# Nanobody Mutations Against a Phaeobacter Plasmid Stabilization System Protein

Our target was the plasmid stabilization system protein from Phaeobacter, possibly one domain of it: MAYIRKETQKCLRVDYRITPVAVEDAIHAYLDEDELARLIATLVRDPTVGRKTDEDYHHVAGDLTLRYRIHQASPDLMMVYVLRIHRRQPAPRFGGRMAQGARVVRDLALDVVKSRIAALLKEGN

Our starting nanobody, numbered sequentially rather than by an antibody scheme, was: EVQLVESGGGLVKPGGSLRLSCAASGRTSSTFYMAWFRQAPGKEREFVSAIYWSGNTEYADSVKGRFTISRDNAKNSLYLQMNSLRAEDTAVYYCAAAVMFSGSFLEEFFDYWGQGTLVTVSS

Co-folded model of the target and the binder:
Amino acid sequence: MAYIRKETQKCLRVDYRITPVAVEDAIHAYLDEDELARLIATLVRDPTVGRKTDEDYHHVAGDLTLRYRIHQASPDLMMVYVLRIHRRQPAPRFGGRMAQGARVVRDLALDVVKSRIAALLKEGN
Amino acid sequence: EVQLVESGGGLVKPGGSLRLSCAASGRTSSTFYMAWFRQAPGKEREFVSAIYWSGNTEYADSVKGRFTISRDNAKNSLYLQMNSLRAEDTAVYYCAAAVMFSGSFLEEFFDYWGQGTLVTVSS
């Protein structure tokens, strides 16, 4: 669990959830645990960092776009729901050289992702 | 949908051991974690332990070193081995499952729940 540290909102907590589809998106976009953790930590630090379209937000980080939604779950808890993750640069092509070299489709160690997010949020006071 | 049924609760003396089981059925492969929660009389339900689909585990500080969570995917079963039991472990223990990956193990983030099984630690 993480907290937003704004001068006027010191008691507001921010937590996150990632849908199964978004986890699959991350795997198929060849994200590793560190990359995914940094993306989520950015959203938790500032849930409004993305551009709002209808009910969803879109955060662009390099060649990645995260679609997410914000929900005020209680007066002191805001939730970030990560819905989709897309990498616009070429994914590894069938029959060709992988554009990312050493990156392959593999499961993510989600406990590592969670621990890394917690560490990143401590660094960002 | 996922159905969860706990068993194995009972009366045990302090320092004793007990093993809880949770039989899961339905689309269990769609869950990110399975977990044990417990609720003592007059208290809010609290997180005890969780296991990720990968097999990695987490424990509440109050049970670390005494309780062990495990999962048998072939039997679709979740277990909680409870050793060195104390009076403060007396509670109804619940099996739970979540379909989303979450930053914390709040009970609100778990989508499926069993009916609970009572553990009483008393001389």

Every structure and every effect on binding came from a computational prediction, and none was measured.

## CDR3 and the target's strands

We began with F109Y in the binder's CDR3, and predicted binding was improved. The phenylalanine had rested against target R17 and M79, with a backbone hydrogen bond to R17. Tyrosine kept all of that and also reached target D15, touching it and forming a hydrogen bond. The added hydroxyl probably suited that acidic neighbour, and this design became our baseline.

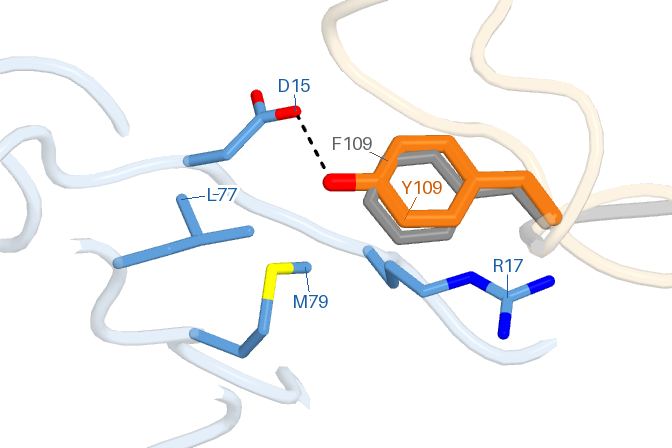
Binder mutation F109Y, with the old side chain in gray, the new one in orange, and target D15, R17, L77 and M79 in blue. Dashes in these pictures mark polar contacts in a single prediction; the text follows the consensus of the predictions, so the two can differ.

At the same position, Y109L was predicted to be damaging. Leucine still lay against target R17 and M79, but it had no polar group to offer D15, and that contact disappeared. A new salt bridge between the binder's own D111 and target R17 apparently did not compensate, so Y109 stayed.

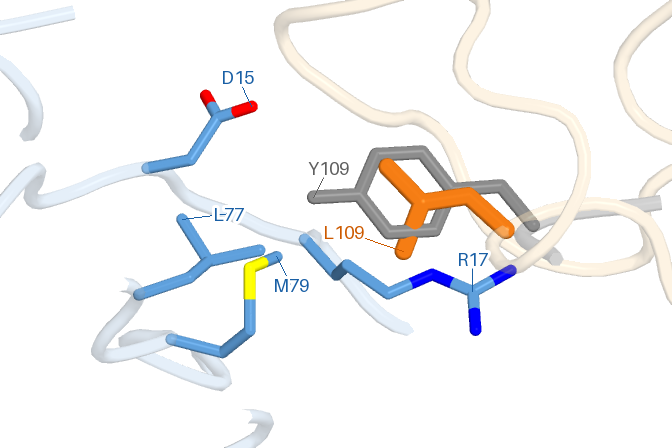
Binder mutation Y109L beside target D15, R17, L77 and M79.

The next design, W53N/S104W, paired mutations in CDR2 and CDR3, and the modelled interface deteriorated. Binder W53 had made no consistent contact with the target, whereas S104 had hydrogen-bonded to target D15. The variant could not be placed reliably, so we had no new contacts to read. Losing the serine's bond was a plausible cause, although either mutation could have contributed.

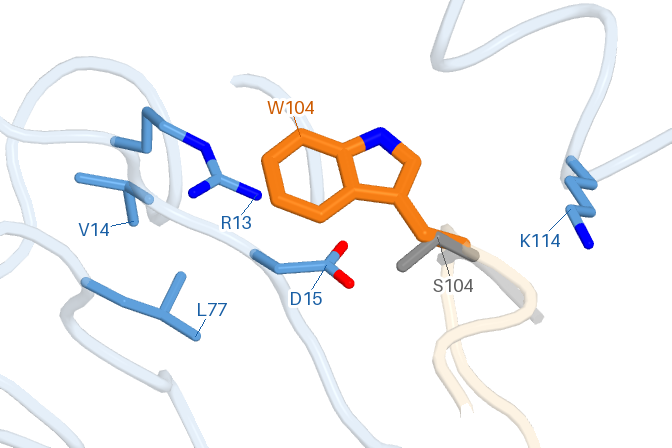
Binder mutation S104W with target R13, V14, D15, L77 and K114.

One residue earlier in CDR3, G103Y greatly reduced predicted binding. The glycine had formed a main-chain hydrogen bond with the backbone of target Y16, in a strand, and with tyrosine no dependable binding arrangement emerged. Glycine allows close approaches and unusual backbone angles, and a large ring may have denied the loop either freedom.

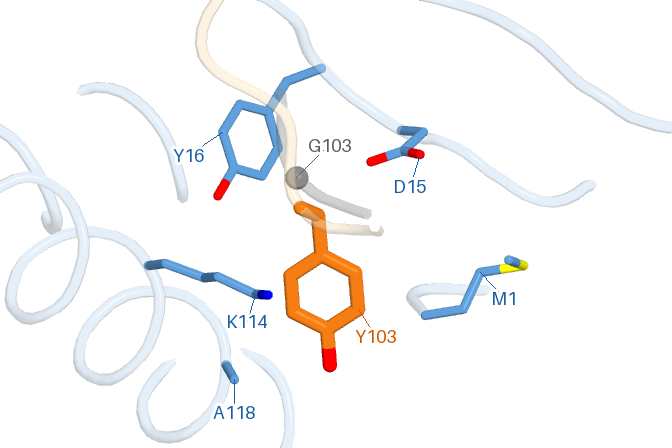
Binder mutation G103Y among target M1, D15, Y16, K114 and A118.

Next door, S102F was predicted to be severely damaging. The binder's serine had hydrogen-bonded to target R17, while the phenylalanine variant had no clear position on the target. This mutation removed a hydroxyl and added considerable bulk, which may have crowded the loop where it ran along the strand.

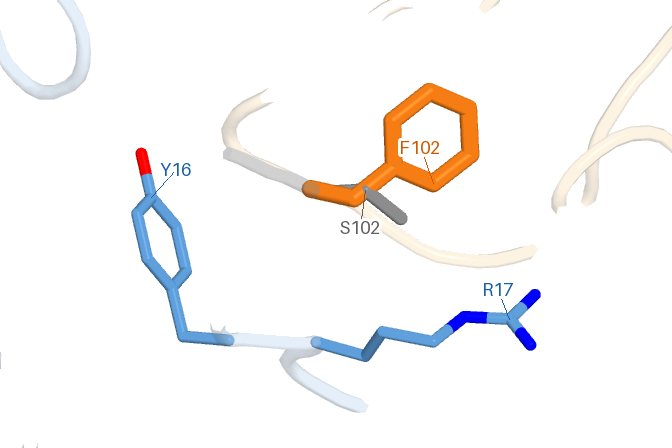
Binder mutation S102F next to target Y16 and R17.

## CDR2 and the target's helix

Over in CDR2, with Y52K/W53I, the modelled interface deteriorated sharply. Binder Y52 had leaned on the target's helical residues L110 and D111, while W53 had no regular partner. The new complex was too uncertain to interpret. Lysine might have looked like a match for target D111, but it also removed an aromatic surface, and its effect could not be separated from that of W53I.

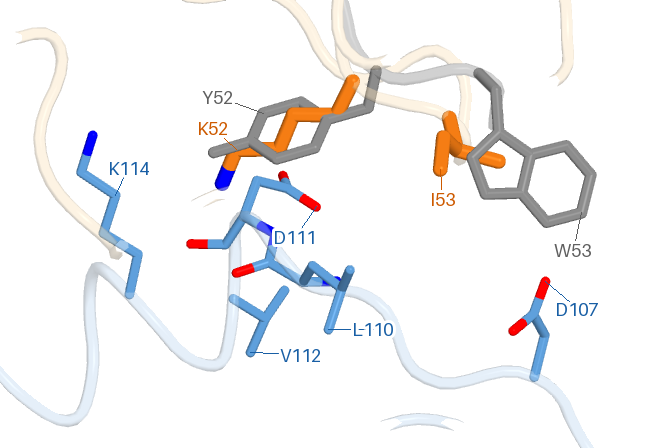
Binder mutations Y52K/W53I laid onto the earlier design's pose, with target D107, L110, D111, V112 and K114.

Further along CDR2 came E58I, and predicted binding was greatly reduced. The glutamate had formed a salt bridge with target K114, and the isoleucine variant gave no trustworthy placement. A reasonable inference was that a branched hydrocarbon made a poor substitute for an acid beside that lysine.

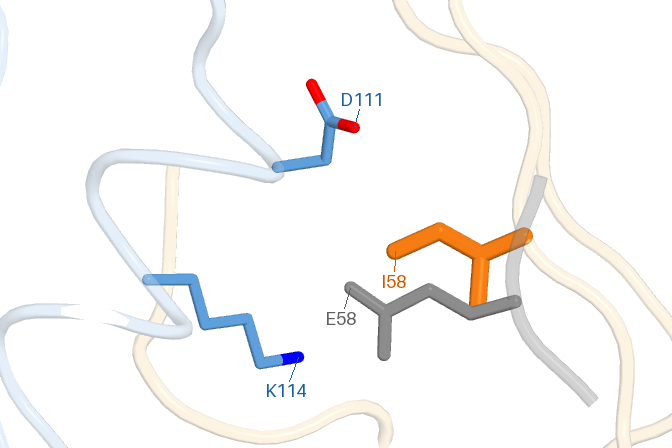
Binder mutation E58I near target D111 and K114.

## The middle of CDR3

In CDR3, S104I/F105M was predicted to be highly damaging. Binder S104 had supplied its hydrogen bond to target D15, and F105 had only grazed target K114. Where the replacements would sit remained unresolved. Isoleucine could not reproduce the hydroxyl's chemistry, but the loss of the neighbouring ring might also have altered the loop.

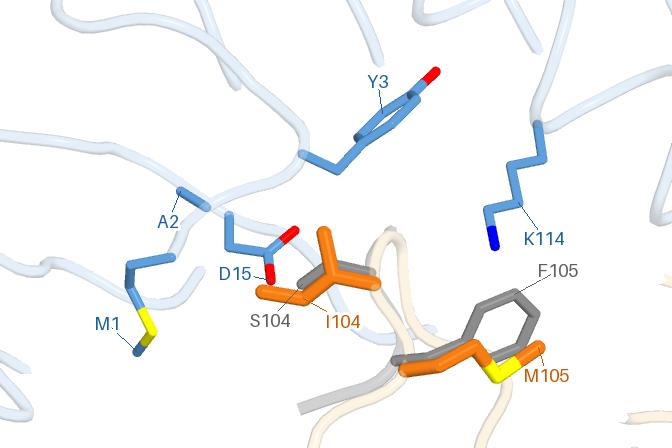
Binder mutations S104I/F105M with target M1, A2, Y3, D15 and K114.

With V99F/F101E, predicted binding was sharply reduced. Binder V99 had merely brushed target P20, but F101 had nestled against target Y16, I18, L110 and K114, its backbone hydrogen-bonded to that of I18. No reliable complex emerged for the variant. Placing a charge in that largely hydrophobic site was probably costly, though the extra bulk at position 99 may have mattered too.

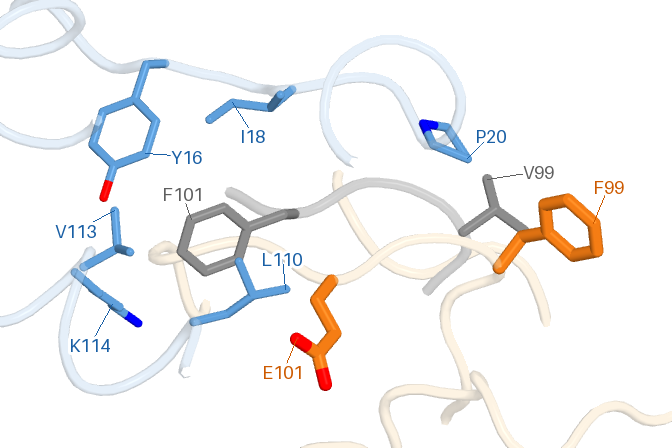
Binder mutations V99F/F101E laid onto the earlier design's pose, with target Y16, I18, P20, L110, V113 and K114.

We then came to S102R, under which the modelled interface deteriorated badly. The serine's partner had been target R17, so the mutation introduced a long, positive side chain near another one. With the variant's position uncertain, repulsion was only a possibility. Size offered a simpler explanation, since it also covered the neutral phenylalanine.

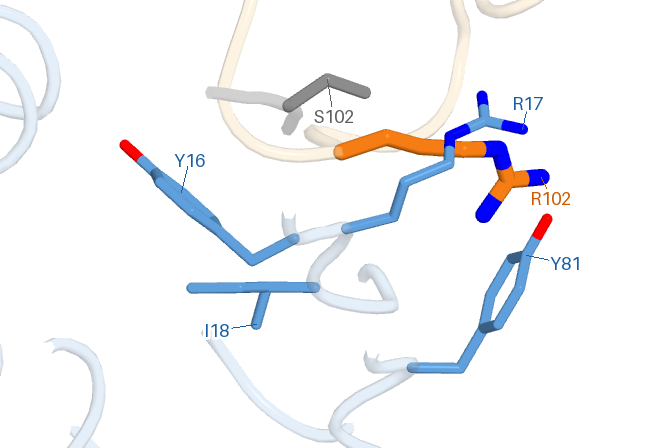
Binder mutation S102R laid onto the earlier design's pose, with target Y16, R17, I18 and Y81.

The same arginine appeared in S102R/G103S, which was predicted to be severely damaging. In the baseline, these binder residues had hydrogen-bonded to target R17 and Y16, respectively, and the variant could not be located with any assurance. Because S102R had been so harmful alone, we learned little about serine at position 103.

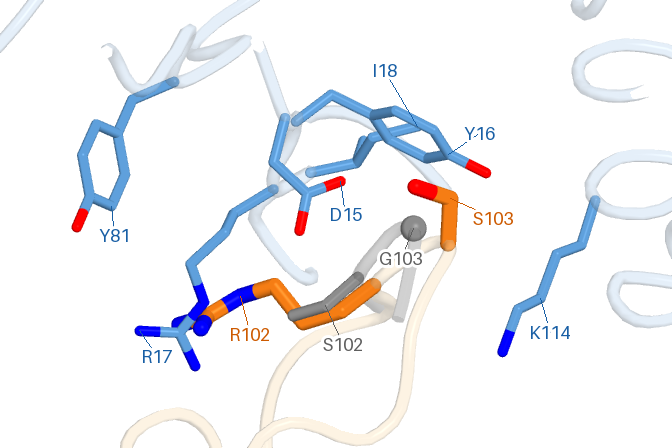
Binder mutations S102R/G103S laid onto the earlier design's pose, with target D15, Y16, R17, I18, Y81 and K114.

## Around target K114 and D15

In CDR2, E58G strongly reduced predicted binding. Glycine removed the side chain that had paired with target K114, and the model settled on no convincing arrangement. A tiny residue had now fared as poorly as isoleucine, which pointed toward the missing carboxylate more than toward crowding.

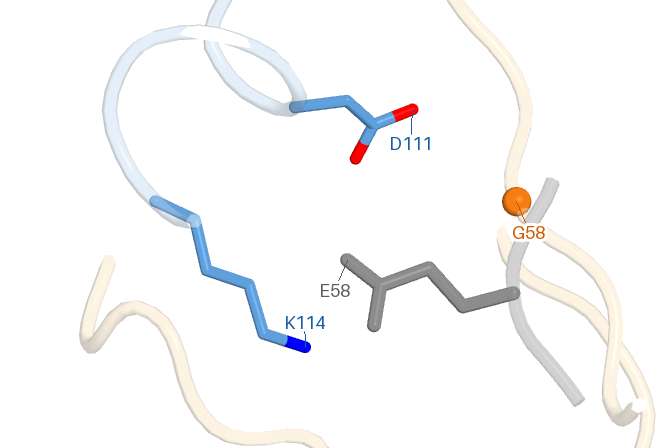
Binder mutation E58G near target D111 and K114.

With S104Y in CDR3, the modelled interface deteriorated. The serine's hydrogen bond to target D15 gave way to a backbone hydrogen bond, with the tyrosine lying against that aspartate. Binder G103 also gained backbone hydrogen bonds to target D15 and K114. Those additions did not explain the decline, but perhaps serine's short reach suited D15 better. Our baseline still carried F109Y alone.

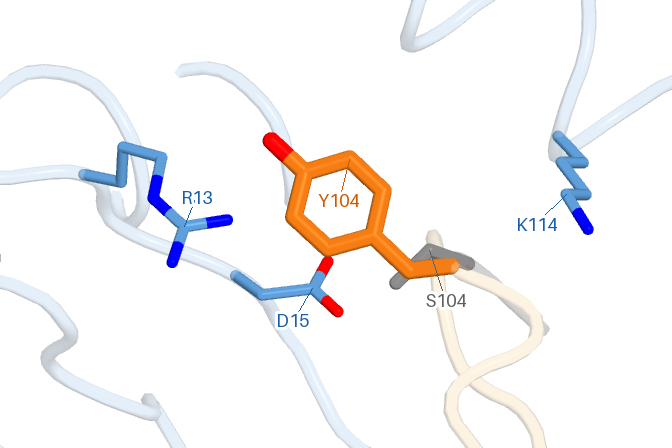
Binder mutation S104Y beside target R13, D15 and K114.

F32P/Y109N changed CDR1 and CDR3 together and was predicted to be advantageous. Binder F32 had covered target P20, V23 and L110, whereas proline only skimmed L110. Asparagine at position 109 kept a hydrogen bond to target D15 but gave up the tyrosine's other contacts. Meanwhile, binder M100 gained contact with target I18, and binder S102 rested against target R17 instead of hydrogen-bonding to it.

The lost contacts did not account for an improvement, although CDR3 may have settled more comfortably along the strand. Neither mutation could take the credit alone, and both entered the baseline.

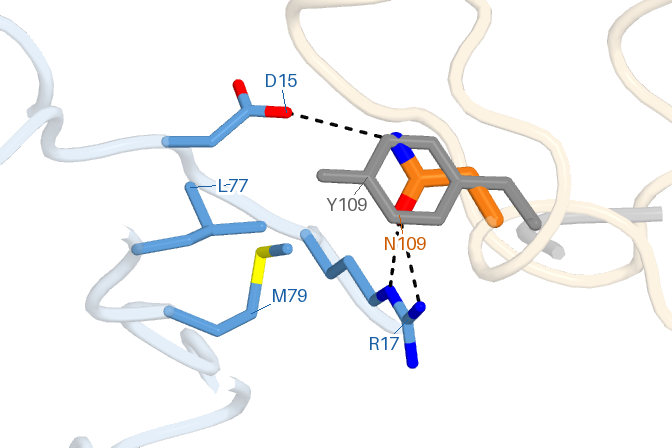
Binder mutation Y109N with target D15, R17, L77 and M79.

Against this new baseline, E58M was predicted to be very damaging. The salt bridge to target K114 vanished, and methionine found no lasting contact. Binder F101 also lost touch with target V113, though binder S104 gained a backbone hydrogen bond to target D15. Even a flexible side chain of similar length did not replace glutamate, again suggesting that the charge mattered.

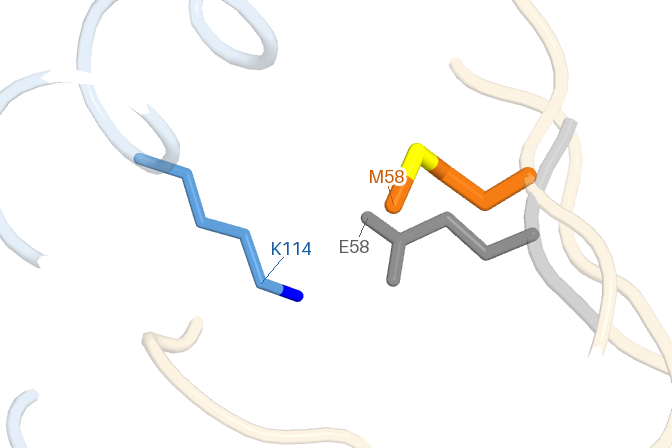
Binder mutation E58M near target K114.

## Across the helix and the strand

With N56S in CDR2, predicted binding was improved. Asparagine and serine both sat against target D111 and hydrogen-bonded to it, so the contacts alone did not explain the difference. The shorter donor may simply have fitted beside the carboxylate more easily. S56 joined the baseline.

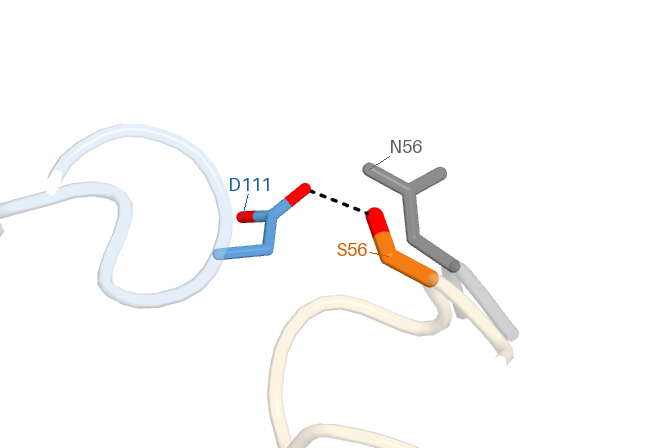
Binder mutation N56S beside target D111.

The CDR3 design E108D/N109R was predicted to be tolerated, with the modelled interface about as good as before. In the current baseline, binder E108 had a backbone hydrogen bond to target R17, and N109 now hydrogen-bonded to R17 as well. Aspartate at position 108 hardly reached that residue. The new arginine, however, formed a salt bridge with target D15, lay against R17 and M79, and made a backbone hydrogen bond to R17.

Elsewhere, binder D111 gained a salt bridge to target R17, binder S102 traded its packing against R17 for a hydrogen bond, and binder G103 lost a backbone hydrogen bond to target D15. Gains and losses seemed to cancel, and the pair was not carried forward.

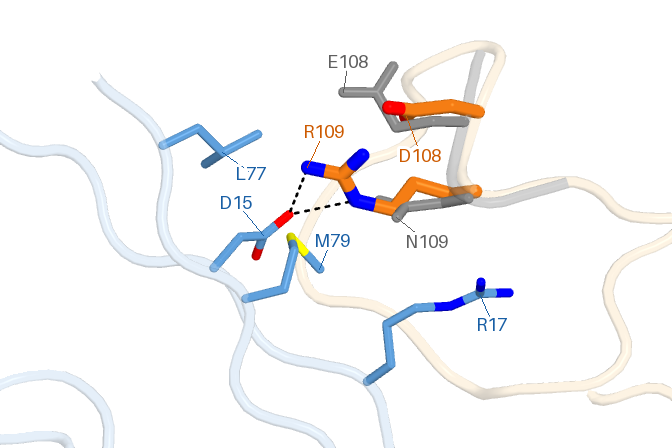
Binder mutations E108D/N109R with target D15, R17, L77 and M79.

With V99L/F101V, also in CDR3, the modelled interface improved. Binder V99 had by now been resting on target P20, which leucine touched only lightly. Valine at position 101 retained the backbone bond to target I18 and the contacts with I18, L110 and K114, while letting go of Y16 and V113. Target K114 changed partners, losing its salt bridge with binder E58 but gaining contact with binder Y52 and a backbone hydrogen bond with binder S102. That serine no longer leaned on target R17.

A smaller hydrophobic residue may have allowed this rearrangement, though the two mutations were never tried separately. Both were kept.

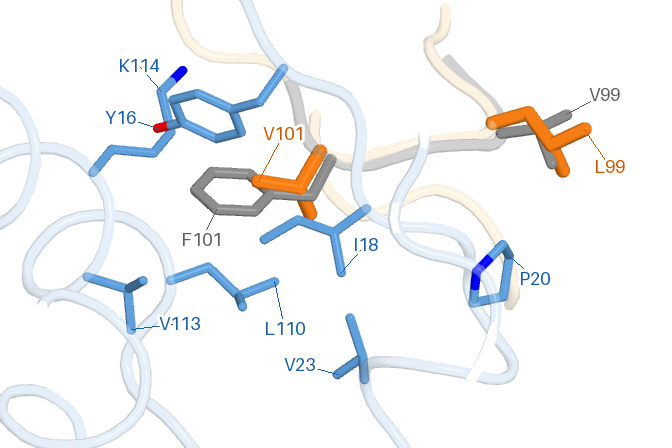
Binder mutations V99L/F101V among target Y16, I18, P20, V23, L110, V113 and K114.

## The interface as a whole

The best design overall carried F32P/N56S/V99L/F101V/F109N. Its predicted binding was greatly improved over the start, and its interface was modelled with confidence.

Its sequence was: EVQLVESGGGLVKPGGSLRLSCAASGRTSSTPYMAWFRQAPGKEREFVSAIYWSGSTEYADSVKGRFTISRDNAKNSLYLQMNSLRAEDTAVYYCAAALMVSGSFLEENFDYWGQGTLVTVSS

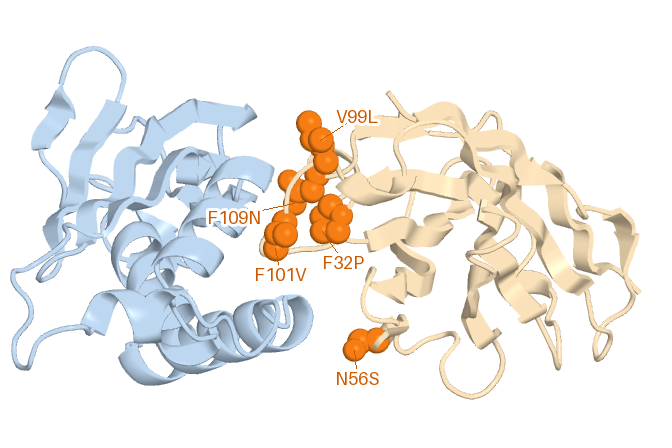
The whole final complex, with the target in pale blue, the binder in pale orange, and side chains that differ from the start as orange spheres.

So what did this target want from a binder? The predictions favored a CDR3 running closely along the target strand from D15 to I18, with binder V101 and G103 bonded backbone to backbone with target I18 and Y16. Binder M100, which was never varied, lay across target R17, I18, T19 and Y81. Within the loop, the favored pattern was a hydrophobic residue at 101, a small serine at 102, glycine at 103, and serine at 104 facing target D15. Binder position 109 did well with side chains able to donate a hydrogen bond near target D15 and R17.

Against the target's helix, the predictions favored keeping binder Y52 beside L110, D111 and K114, with a small polar residue at binder position 56 facing target D111. They also favored glutamate at binder position 58. Every replacement tried there greatly reduced predicted binding, although the final model lacked its salt bridge, so that bond may not have been the whole explanation.

The changes to avoid, on these predictions, were bulky side chains at binder positions 102 to 104, a neutral residue at 58, leucine at 109, and probably a charge at 101. Large rings at 32, 101 and 109 were dispensable in the combinations tried, which suggested that a close backbone fit and well-placed polar groups mattered more here than the size of the side chains.